# Fitting a minibinder to a Streptomyces phosphopantetheinyl transferase

How do you cover a surface where oily side chains sit among carboxylates, histidines and exposed backbone? Burying hydrocarbon is generally favorable, but polar groups stripped of water need new partners. That is the problem at this site on a 4'-phosphopantetheinyl transferase domain-containing protein from Streptomyces.

The target sequence, possibly one domain of the protein: MWPEASDISVRPGECHVWTARAVSVVEGLSALLDARERRVYESLTGAPVRAQYLTAHALLRTVLGGALDRDPASLVFAAGPHGKPYLPDSALEFSLSHSGDMVAVALAPDAPVGVDVQQVPEPSAELPLPVLSAGERAVYERVPASERAAAFASYWVRKEAVLKATGEGLRVDPSRLTVSAPGRPARLLGWRGRDEGGPRLPVRLHDVETGEGYRAAVALLGGPHRIVRRSR

The starting minibinder, 78 residues long: MTEKEKYEKLKKLLRRVIEEDLKGDTRFLRYEIARLIYQLLGDEKLAVEFYGLEHADKKIRKKAARKILKEVERHERR

Predicted structure:
Amino acid sequence: MWPEASDISVRPGECHVWTARAVSVVEGLSALLDARERRVYESLTGAPVRAQYLTAHALLRTVLGGALDRDPASLVFAAGPHGKPYLPDSALEFSLSHSGDMVAVALAPDAPVGVDVQQVPEPSAELPLPVLSAGERAVYERVPASERAAAFASYWVRKEAVLKATGEGLRVDPSRLTVSAPGRPARLLGWRGRDEGGPRLPVRLHDVETGEGYRAAVALLGGPHRIVRRSR
Amino acid sequence: MTEKEKYEKLKKLLRRVIEEDLKGDTRFLRYEIARLIYQLLGDEKLAVEFYGLEHADKKIRKKAARKILKEVERHERR
Repeated sequence: MWPEASDISVRPGECHVWTARAVSVVEGLSALLDARERRVYESLTGAPVRAQYLTAHALLRTVLGGALDRDPASLVFAAGPHGKPYLPDSALEFSLSHSGDMVAVALAPDAPVGVDVQQVPEPSAELPLPVLSAGERAVYERVPASERAAAFASYWVRKEAVLKATGEGLRVDPSRLTVSAPGRPARLLGWRGRDEGGPRLPVRLHDVETGEGYRAAVALLGGPHRIVRRSR
Repeated sequence: MTEKEKYEKLKKLLRRVIEEDLKGDTRFLRYEIARLIYQLLGDEKLAVEFYGLEHADKKIRKKAARKILKEVERHERR
């Protein structure tokens, strides 16, 4: 169900997370996009890619518009040094992710936030196992073969959420991060070579429940946050 | 990995897109390609071609991969 803007209030110390399934062509959603986004949308070919793009950007604009009490189509985004979108005129932090037909958005008013969602790969998929740290790889190799795709997706989204929250993007080799094993509460356990003087802000990491076939996680920098699941 | 080894891996991954009928979600393969491009070339010049790598039509994916491969080879020769 598409979130209602009038019901959005995100308080300090909270992180709100929405998920949505990508919709087929739904008249009206493209009206939520700005002109640049509409041009990108119109240039994409292939129904799944178009649905994913439309759903992701329309959801983001809907929840940001509601949280800021602004028209979704009027929001103006800028890009950070590594491409992460932000709002120049607001301190509201947010993150967007999509995989398969799933879209996730996280909002926090007071902390950098990263969210990632990943469709569990097919068992035959070639996985980029070198993204796992040595400790993660040792645990992963003991996972039964039938469960490895889901285990990998859990490692992946946990690591990606952290990197998105920090804004490091592709500059950090993910194998330098160690996160807790799937089935354990989500935590960042280590980060080899993070800054010359030691850790900067603490990283808080949480799983996000998404139903069958997906894994998701959200990360925040700084103090503890209560995770508020919206549109469940 | 050395710079030479990164170029060889990047070209190999791009050739897989061109030559194979890849199954399923290619997000991880695209991630590896994007990471190597960032390390070797910097991050913004090929954004449109990256969208092409996600395309459902294999002909469009292959065309995008060929364009990227040409740019990678040009950079390697610099």

All structures and binding outcomes here come from computation, not measurement. Each step mutates the parent, meaning the best binder so far, and is compared with it.

## 1. Phe28 to Val, Ile60 to Glu

In binder helix 2, Phe28 nestles among target Gln118, Pro121, Leu127, Pro128, Phe152 and Trp156. Ile60, in helix 4, grazes target Thr45. With Val and Glu in their places, predicted affinity is about the same, and the parent stays.

Val28 reaches only target Pro128, and Glu60 has no stable partner. The binder shifts, losing the salt bridge from its Arg16 to target Glu126 but gaining one from its Arg27 to target Glu160, which may offset the lost packing.

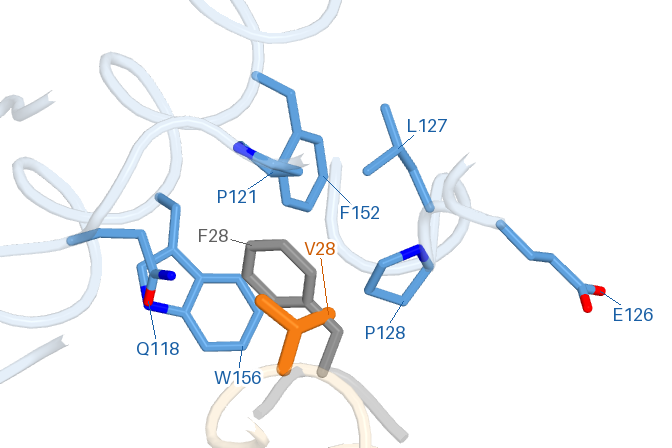
Phe28 to Val (old side chain gray, new orange), with target residues including Pro128, Phe152 and Trp156 in blue. Each close-up shows one of several predicted models, with close polar atoms joined by dashes; the text follows the consensus of the predictions, so the two can differ.

## 2. Phe28 to Glu

The same ring, seated against target Leu127, Phe152 and Trp156, now becomes a carboxylate. Computed binding goes down sharply, and the binder cannot be placed reliably. The likely cost is dehydrating a charge in a mostly nonpolar pocket.

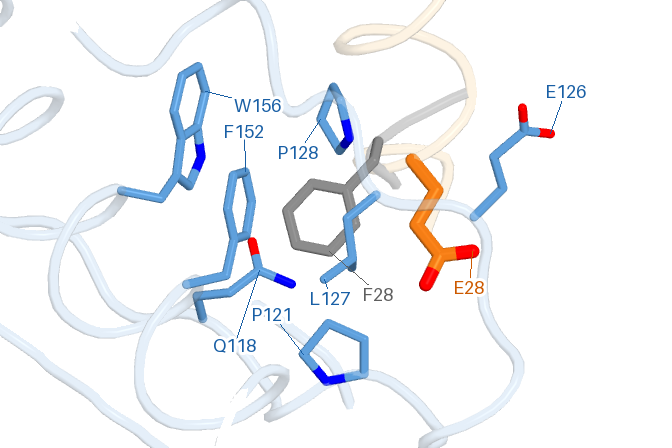
Phe28 to Glu beside target Leu127, Phe152 and Trp156.

## 3. Asp25 to Arg, Phe28 to Trp

Binder loop residue Asp25, which brushes target Ser99, Gln118 and Gln119, becomes Arg, while the pocket's Phe28 grows to Trp. The pair is far inferior by the score, with no dependable pose. The indole may be too large, though the charge reversal could also be responsible.

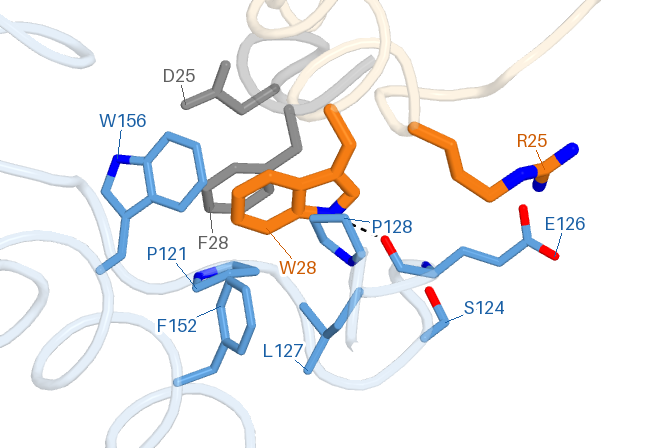
Phe28 to Trp and Asp25 to Arg, with target Pro121, Leu127 and Trp156.

## 4. Arg27 to Ile, Ala34 to Ile

Two helix 2 residues become Ile. Arg27 forms a salt bridge with target Asp116 and hydrogen bonds to Gln118 and the Val117 backbone, while Ala34 just reaches target Leu170. Predicted affinity is lower, and the binding geometry becomes uncertain. Either losing that polar network or crowding position 34 could explain it.

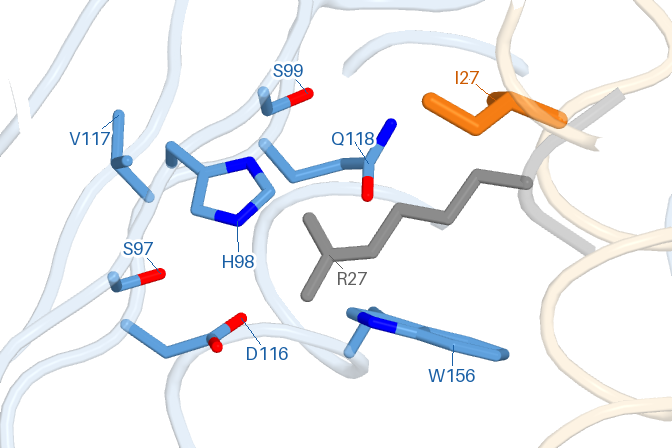
Arg27 to Ile near target Asp116, Val117 and Gln118.

## 5. Val48 to Ile, Ile60 to Asn

Val48, in helix 3, has no lasting target contact and is lengthened to Ile. Ile60, skimming target Thr45, becomes Asn. Computed binding goes up substantially, making this the new parent.

Ile48 rests against target His82, to which binder Glu44 now hydrogen bonds. Binder Arg27 adds a salt bridge to target Glu160, and binder Tyr31 reaches target Val131, although some packing on target Leu170 and Thr45 is lost. Asn60 has no steady partner. The extra carbon at 48 may help seat the binder, but neither mutation is tested alone.

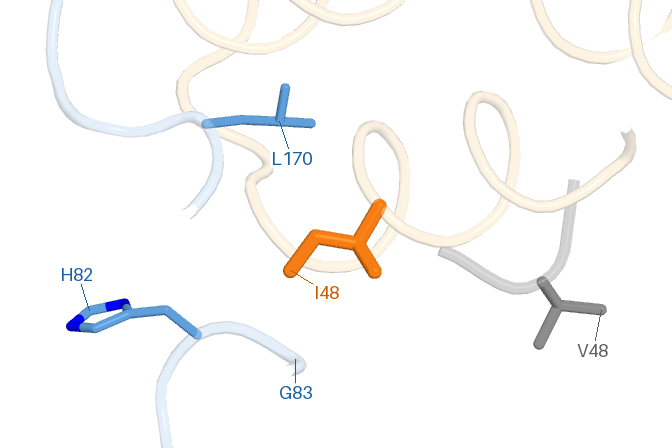
Val48 to Ile near target His82, Gly83 and Leu170, with the old binder overlaid on the new pose.

## 6. Arg27 to Pro, Glu44 to Met

Pro replaces Arg27, now paired with target Asp116 and Glu160, and Met replaces Glu44, the helix 3 partner of target His82. Predicted affinity hardly moves, so neither is kept.

Pro27 merely brushes target Gln118, while Met44 lies across target His82, Leu170 and Arg171. Binder Leu53 also meets target Gln52 and Tyr53. This added packing may compensate for the missing salt bridges.

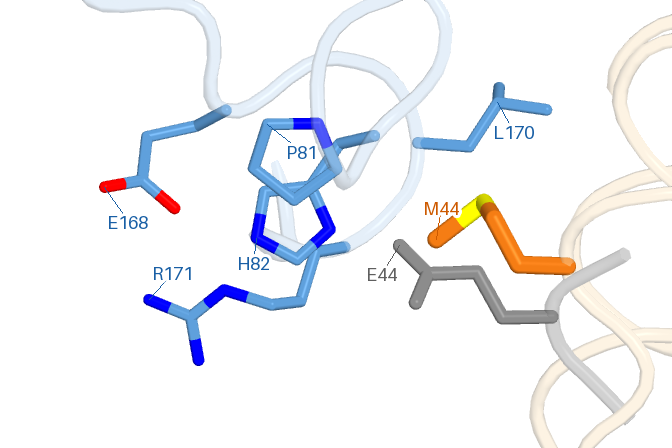
Glu44 to Met with target His82, Leu170 and Arg171.

## 7. Tyr31 to Trp, Ile48 to Thr

Tyr31, lying in helix 2 against target Val131, Trp156, Leu170 and Pro174, becomes Trp. Ile48, on target His82, becomes Thr. The variant is level by the score, and the parent stands.

Trp31 trades target Leu170 for Pro128, and Thr48 only grazes target His82 and Leu170. Position 31 seems to have room for a larger aromatic ring.

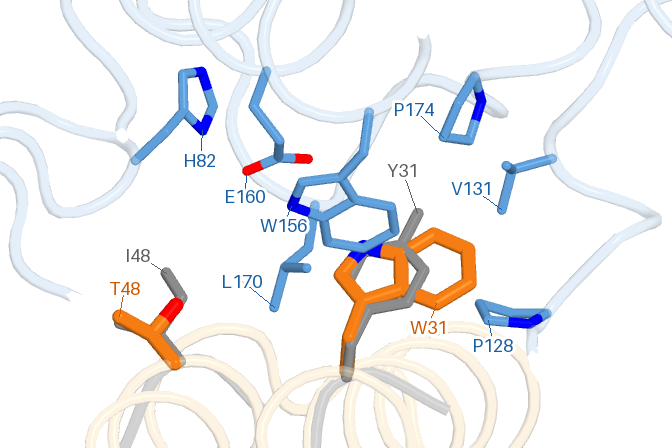
Tyr31 to Trp and Ile48 to Thr, with target His82, Val131 and Trp156.

## 8. Glu32 to Gln

Glu32, in helix 2, leans on target Pro128, and the mutation swaps its carboxylate for an amide. Predicted affinity is higher, and Gln32 joins Ile48 and Asn60 in the parent.

The Pro128 contact persists, and a neutral group is probably cheaper to bury against proline. Elsewhere, binder Leu53 settles onto target Gln52, Tyr53 and His98, while binder His55 and Ile48 lose packing, so part of the effect may be indirect.

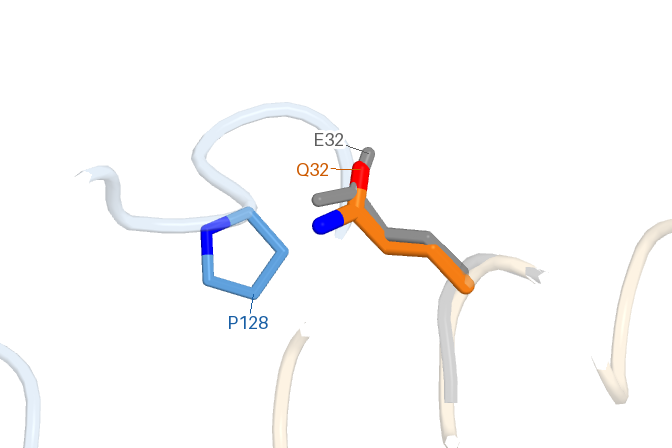
Glu32 to Gln beside target Pro128.

## 9. Arg35 to Leu, Tyr38 to Leu

Further along helix 2, Arg35 hydrogen bonds to the target's Leu170 backbone, and Tyr38 lies on target Arg171. When both become Leu, computed binding goes down.

Leu38 contacts target Leu170 and Arg171, but Leu35 scarcely reaches Leu170. A leucine side chain cannot donate the hydrogen bond, a plausible cause, although the two mutations are not separated.

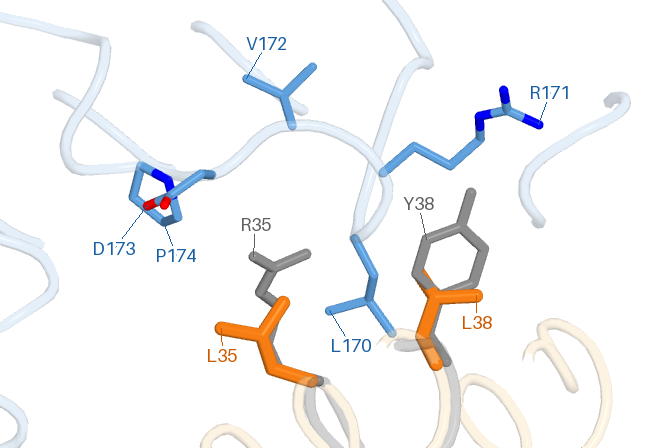
Arg35 to Leu and Tyr38 to Leu along target Leu170 through Pro174.

## 10. Tyr31 to Met

Flexible Met replaces the ring that covers target Val131, Trp156 and Leu170. Predicted affinity is much lower.

Met31 keeps Trp156 and Leu170 but misses Val131, and binder Leu53 leaves target Gln52, Tyr53 and His98. Given the tolerance for Trp in step 7, this surface seems to need a broad, rigid ring more than hydrophobicity alone.

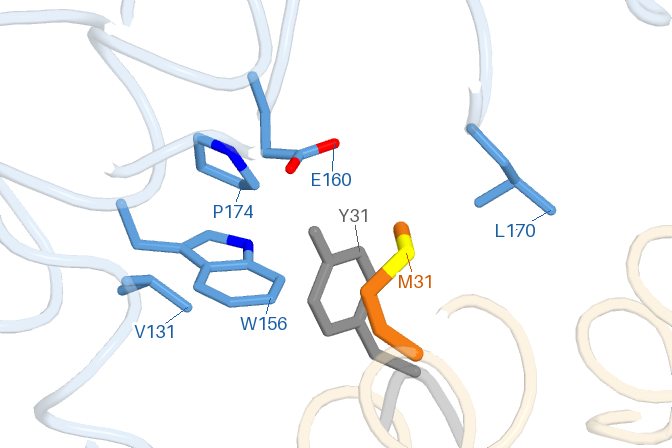
Tyr31 to Met with target Val131, Trp156 and Leu170.

## 11. Arg27 to Glu, Glu54 to Pro

Arg27, bridging target Asp116 and Glu160, reverses its charge, and loop residue Glu54, touching target Val40, becomes Pro. This design is inferior by the score.

Glu27 sits close to target Asp116, where like charges probably repel. Pro54 makes no consistent contact and restricts the loop's backbone, so it may contribute too.

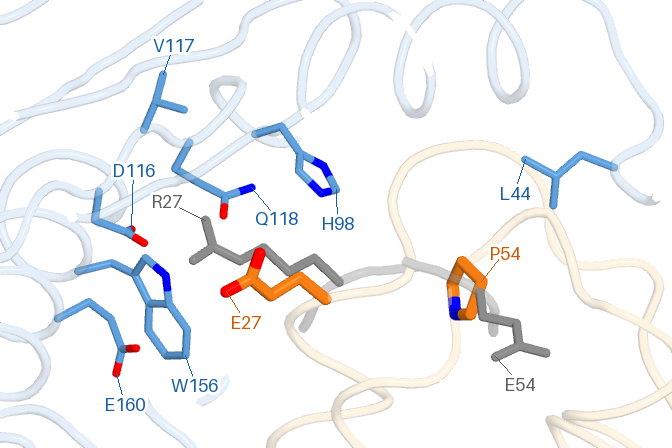
Arg27 to Glu and Glu54 to Pro, with target Leu44, Asp116 and Glu160.

## 12. Phe28 to Arg, Lys59 to Asn

Arg takes the place of Phe28 against target Phe152 and Trp156, and Asn replaces Lys59, a helix 4 residue in glancing contact with target Thr45. Computed binding goes down steeply, leaving no trustworthy pose. Alongside step 2, this suggests that the pocket resists charge of either sign, though Asn59 is not tested separately.

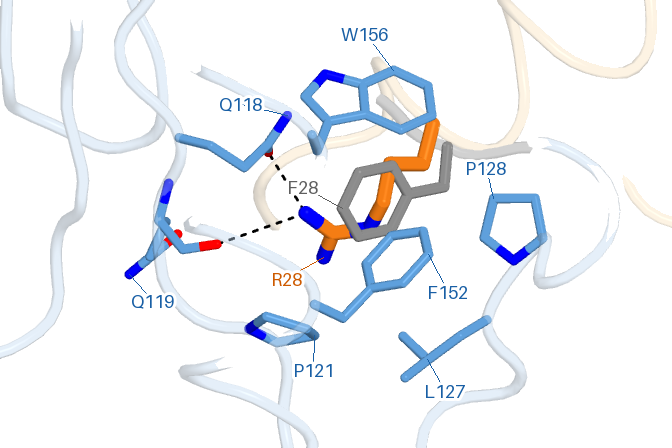
Phe28 to Arg among target Leu127, Phe152 and Trp156.

## 13. Arg35 to Trp

This time Arg35, the donor to the target's Leu170 backbone, changes alone, to Trp. Predicted affinity comes out lower.

Trp35 lies against target Asp173 without that hydrogen bond, and binder Leu53 loses much of its packing. The added bulk apparently cannot replace a well-placed donor.

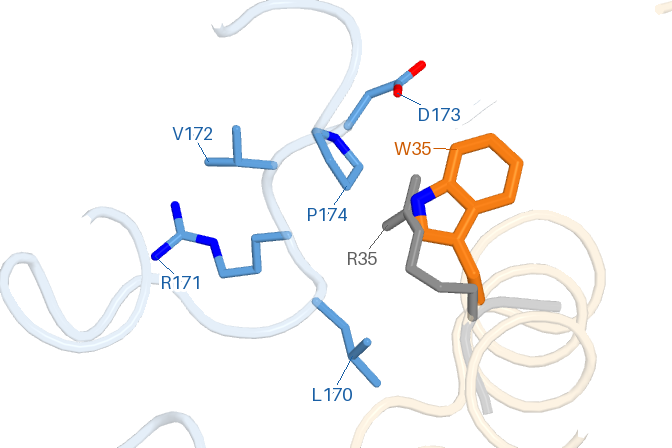
Arg35 to Trp near target Leu170, Asp173 and Pro174.

## 14. Leu53 to Ile

Binder loop residue Leu53, touching target Val49, Gln52, Tyr53 and His98, becomes its isomer Ile. Computed binding is essentially unchanged, and Leu stays. Ile53 holds all those partners except Val49, so the exact branching appears to matter little.

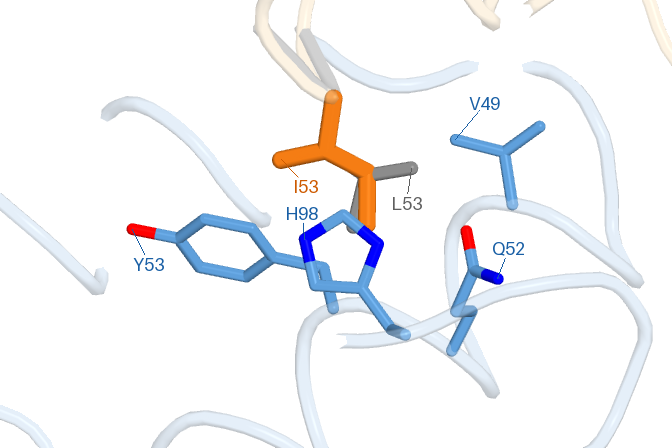
Leu53 to Ile with target Val49, Gln52, Tyr53 and His98.

## 15. Arg27 to Tyr, Arg35 to His

Tyr replaces Arg27 at target Asp116 and Glu160, and His replaces Arg35 at the target's Leu170 backbone. By the score, the result is greatly inferior.

Tyr27 rests on target Trp156 and His35 on target Pro174, but neither reproduces the arginines' polar bonds. Binder Asp25 also loses its hydrogen bond to target Gln118. Releasing both polar attachments together probably explains the size of the drop.

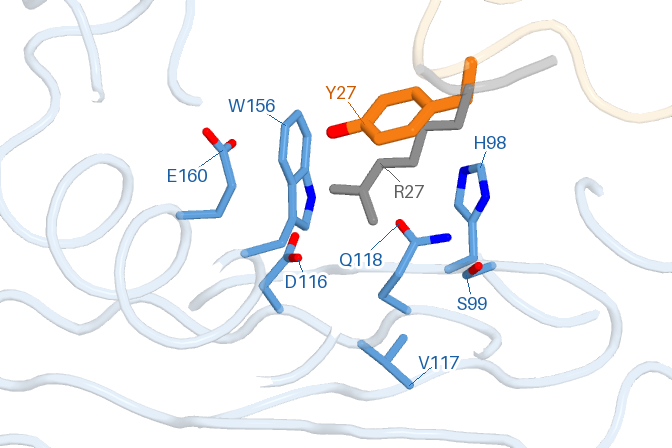
Arg27 to Tyr with target Asp116, Trp156 and Glu160.

## 16. Leu53 to Glu, Glu54 to Lys

Leu53, on the patch around target Tyr53, becomes Glu, and its neighbor Glu54, on target Val40, becomes Lys. Predicted affinity is similar, and the parent is retained.

Glu53 lies against target Tyr53 and hydrogen bonds to target His57 and His98. Lys54 only skims target Val40, Ser43 and Leu44. The histidines seem to let polar bonding substitute for hydrophobic contact.

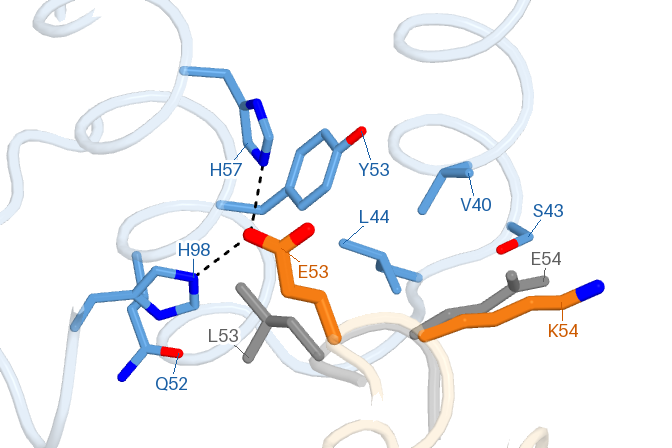
Leu53 to Glu and Glu54 to Lys, with target Val40, Tyr53, His57 and His98.

## 17. Arg27 to Tyr, Arg35 to Asn

Arg27, partner of the target's acidic pair, again becomes Tyr, while Arg35, bonded to target Leu170, becomes Asn. Computed binding goes far down.

Tyr27 contacts target Gln118 and Trp156 without salt bridges, and Asn35 finds no regular partner. Asn can donate hydrogen bonds but is presumably too short to make this one.

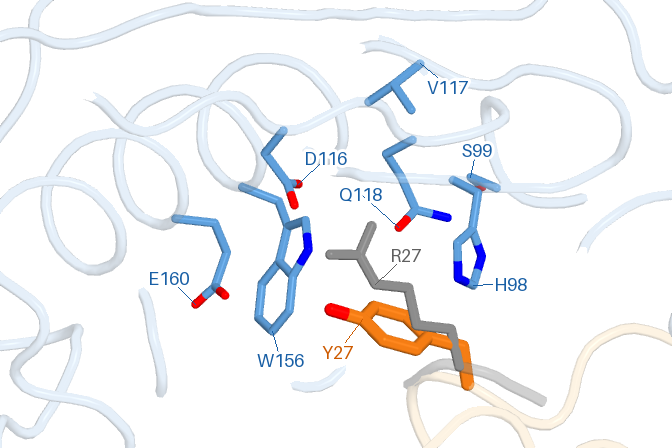
Arg27 to Tyr beside target Asp116, Gln118 and Trp156.

## 18. Arg27 to Glu

Here the charge reversal is made alone, at the arginine that links target Asp116, Val117, Gln118 and Glu160. Predicted affinity is lower than the parent's.

Glu27 makes only faint contact with target Gln118 and Trp156, and binder Leu53 loses most of its packing. An acid seems poorly suited to this acidic patch, and the decline in step 11 need not depend on Pro54.

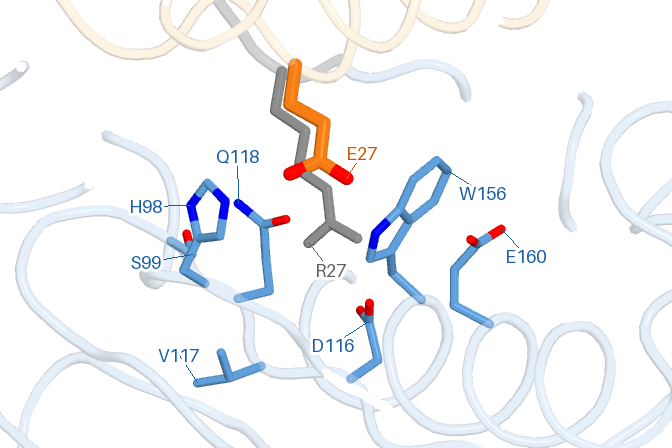
Arg27 to Glu near target Asp116, Gln118 and Glu160.

## What this target wants from a binder

The best design comes from step 8 and carries Glu32 to Gln, Val48 to Ile and Ile60 to Asn. Its predicted affinity is much higher than the starting binder's, and its interface is modelled with confidence.

Its sequence: MTEKEKYEKLKKLLRRVIEEDLKGDTRFLRYQIARLIYQLLGDEKLAIEFYGLEHADKKNRKKAARKILKEVERHERR

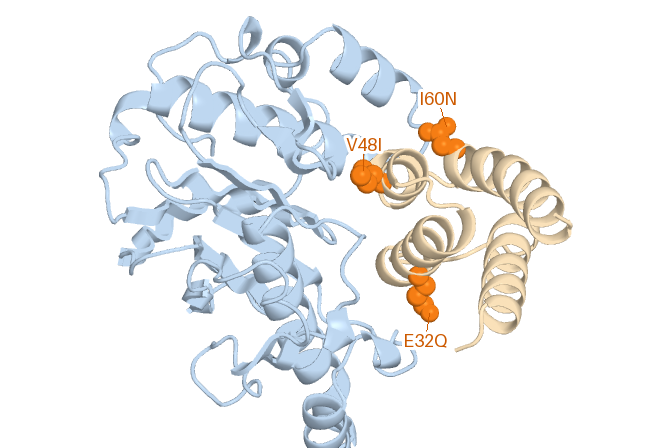
The final complex, with the target pale blue, the binder pale orange and side chains that differ from the start as orange spheres.

The predictions favor an interface built on binder helix 2. Phe28 fills the pocket by target Phe152 and Trp156, an aromatic ring at 31 covers the adjoining surface, and neutral Gln32 suits target Pro128. Long cationic donors flank this core: Arg27 for target Asp116 and Glu160, and Arg35 for the target's Leu170 backbone.

The edges look more forgiving. Binder position 53 accepts Leu, Ile or, alongside Lys54, Glu. Ile48 and Asn60 are favored as a pair, though neither holds a steady contact in the final model, so contacts do not fully explain their benefit. Binder Arg16, Glu44 and Asp57 add polar links to target Glu126, His82 and Thr45, respectively.

The predictions argue against charge at 28, Met at 31, an acid at 27, and replacements at 35 that give up the backbone hydrogen bond. Designs lacking Phe28 or Arg27 break even only when new contacts appear elsewhere, and none surpasses its parent.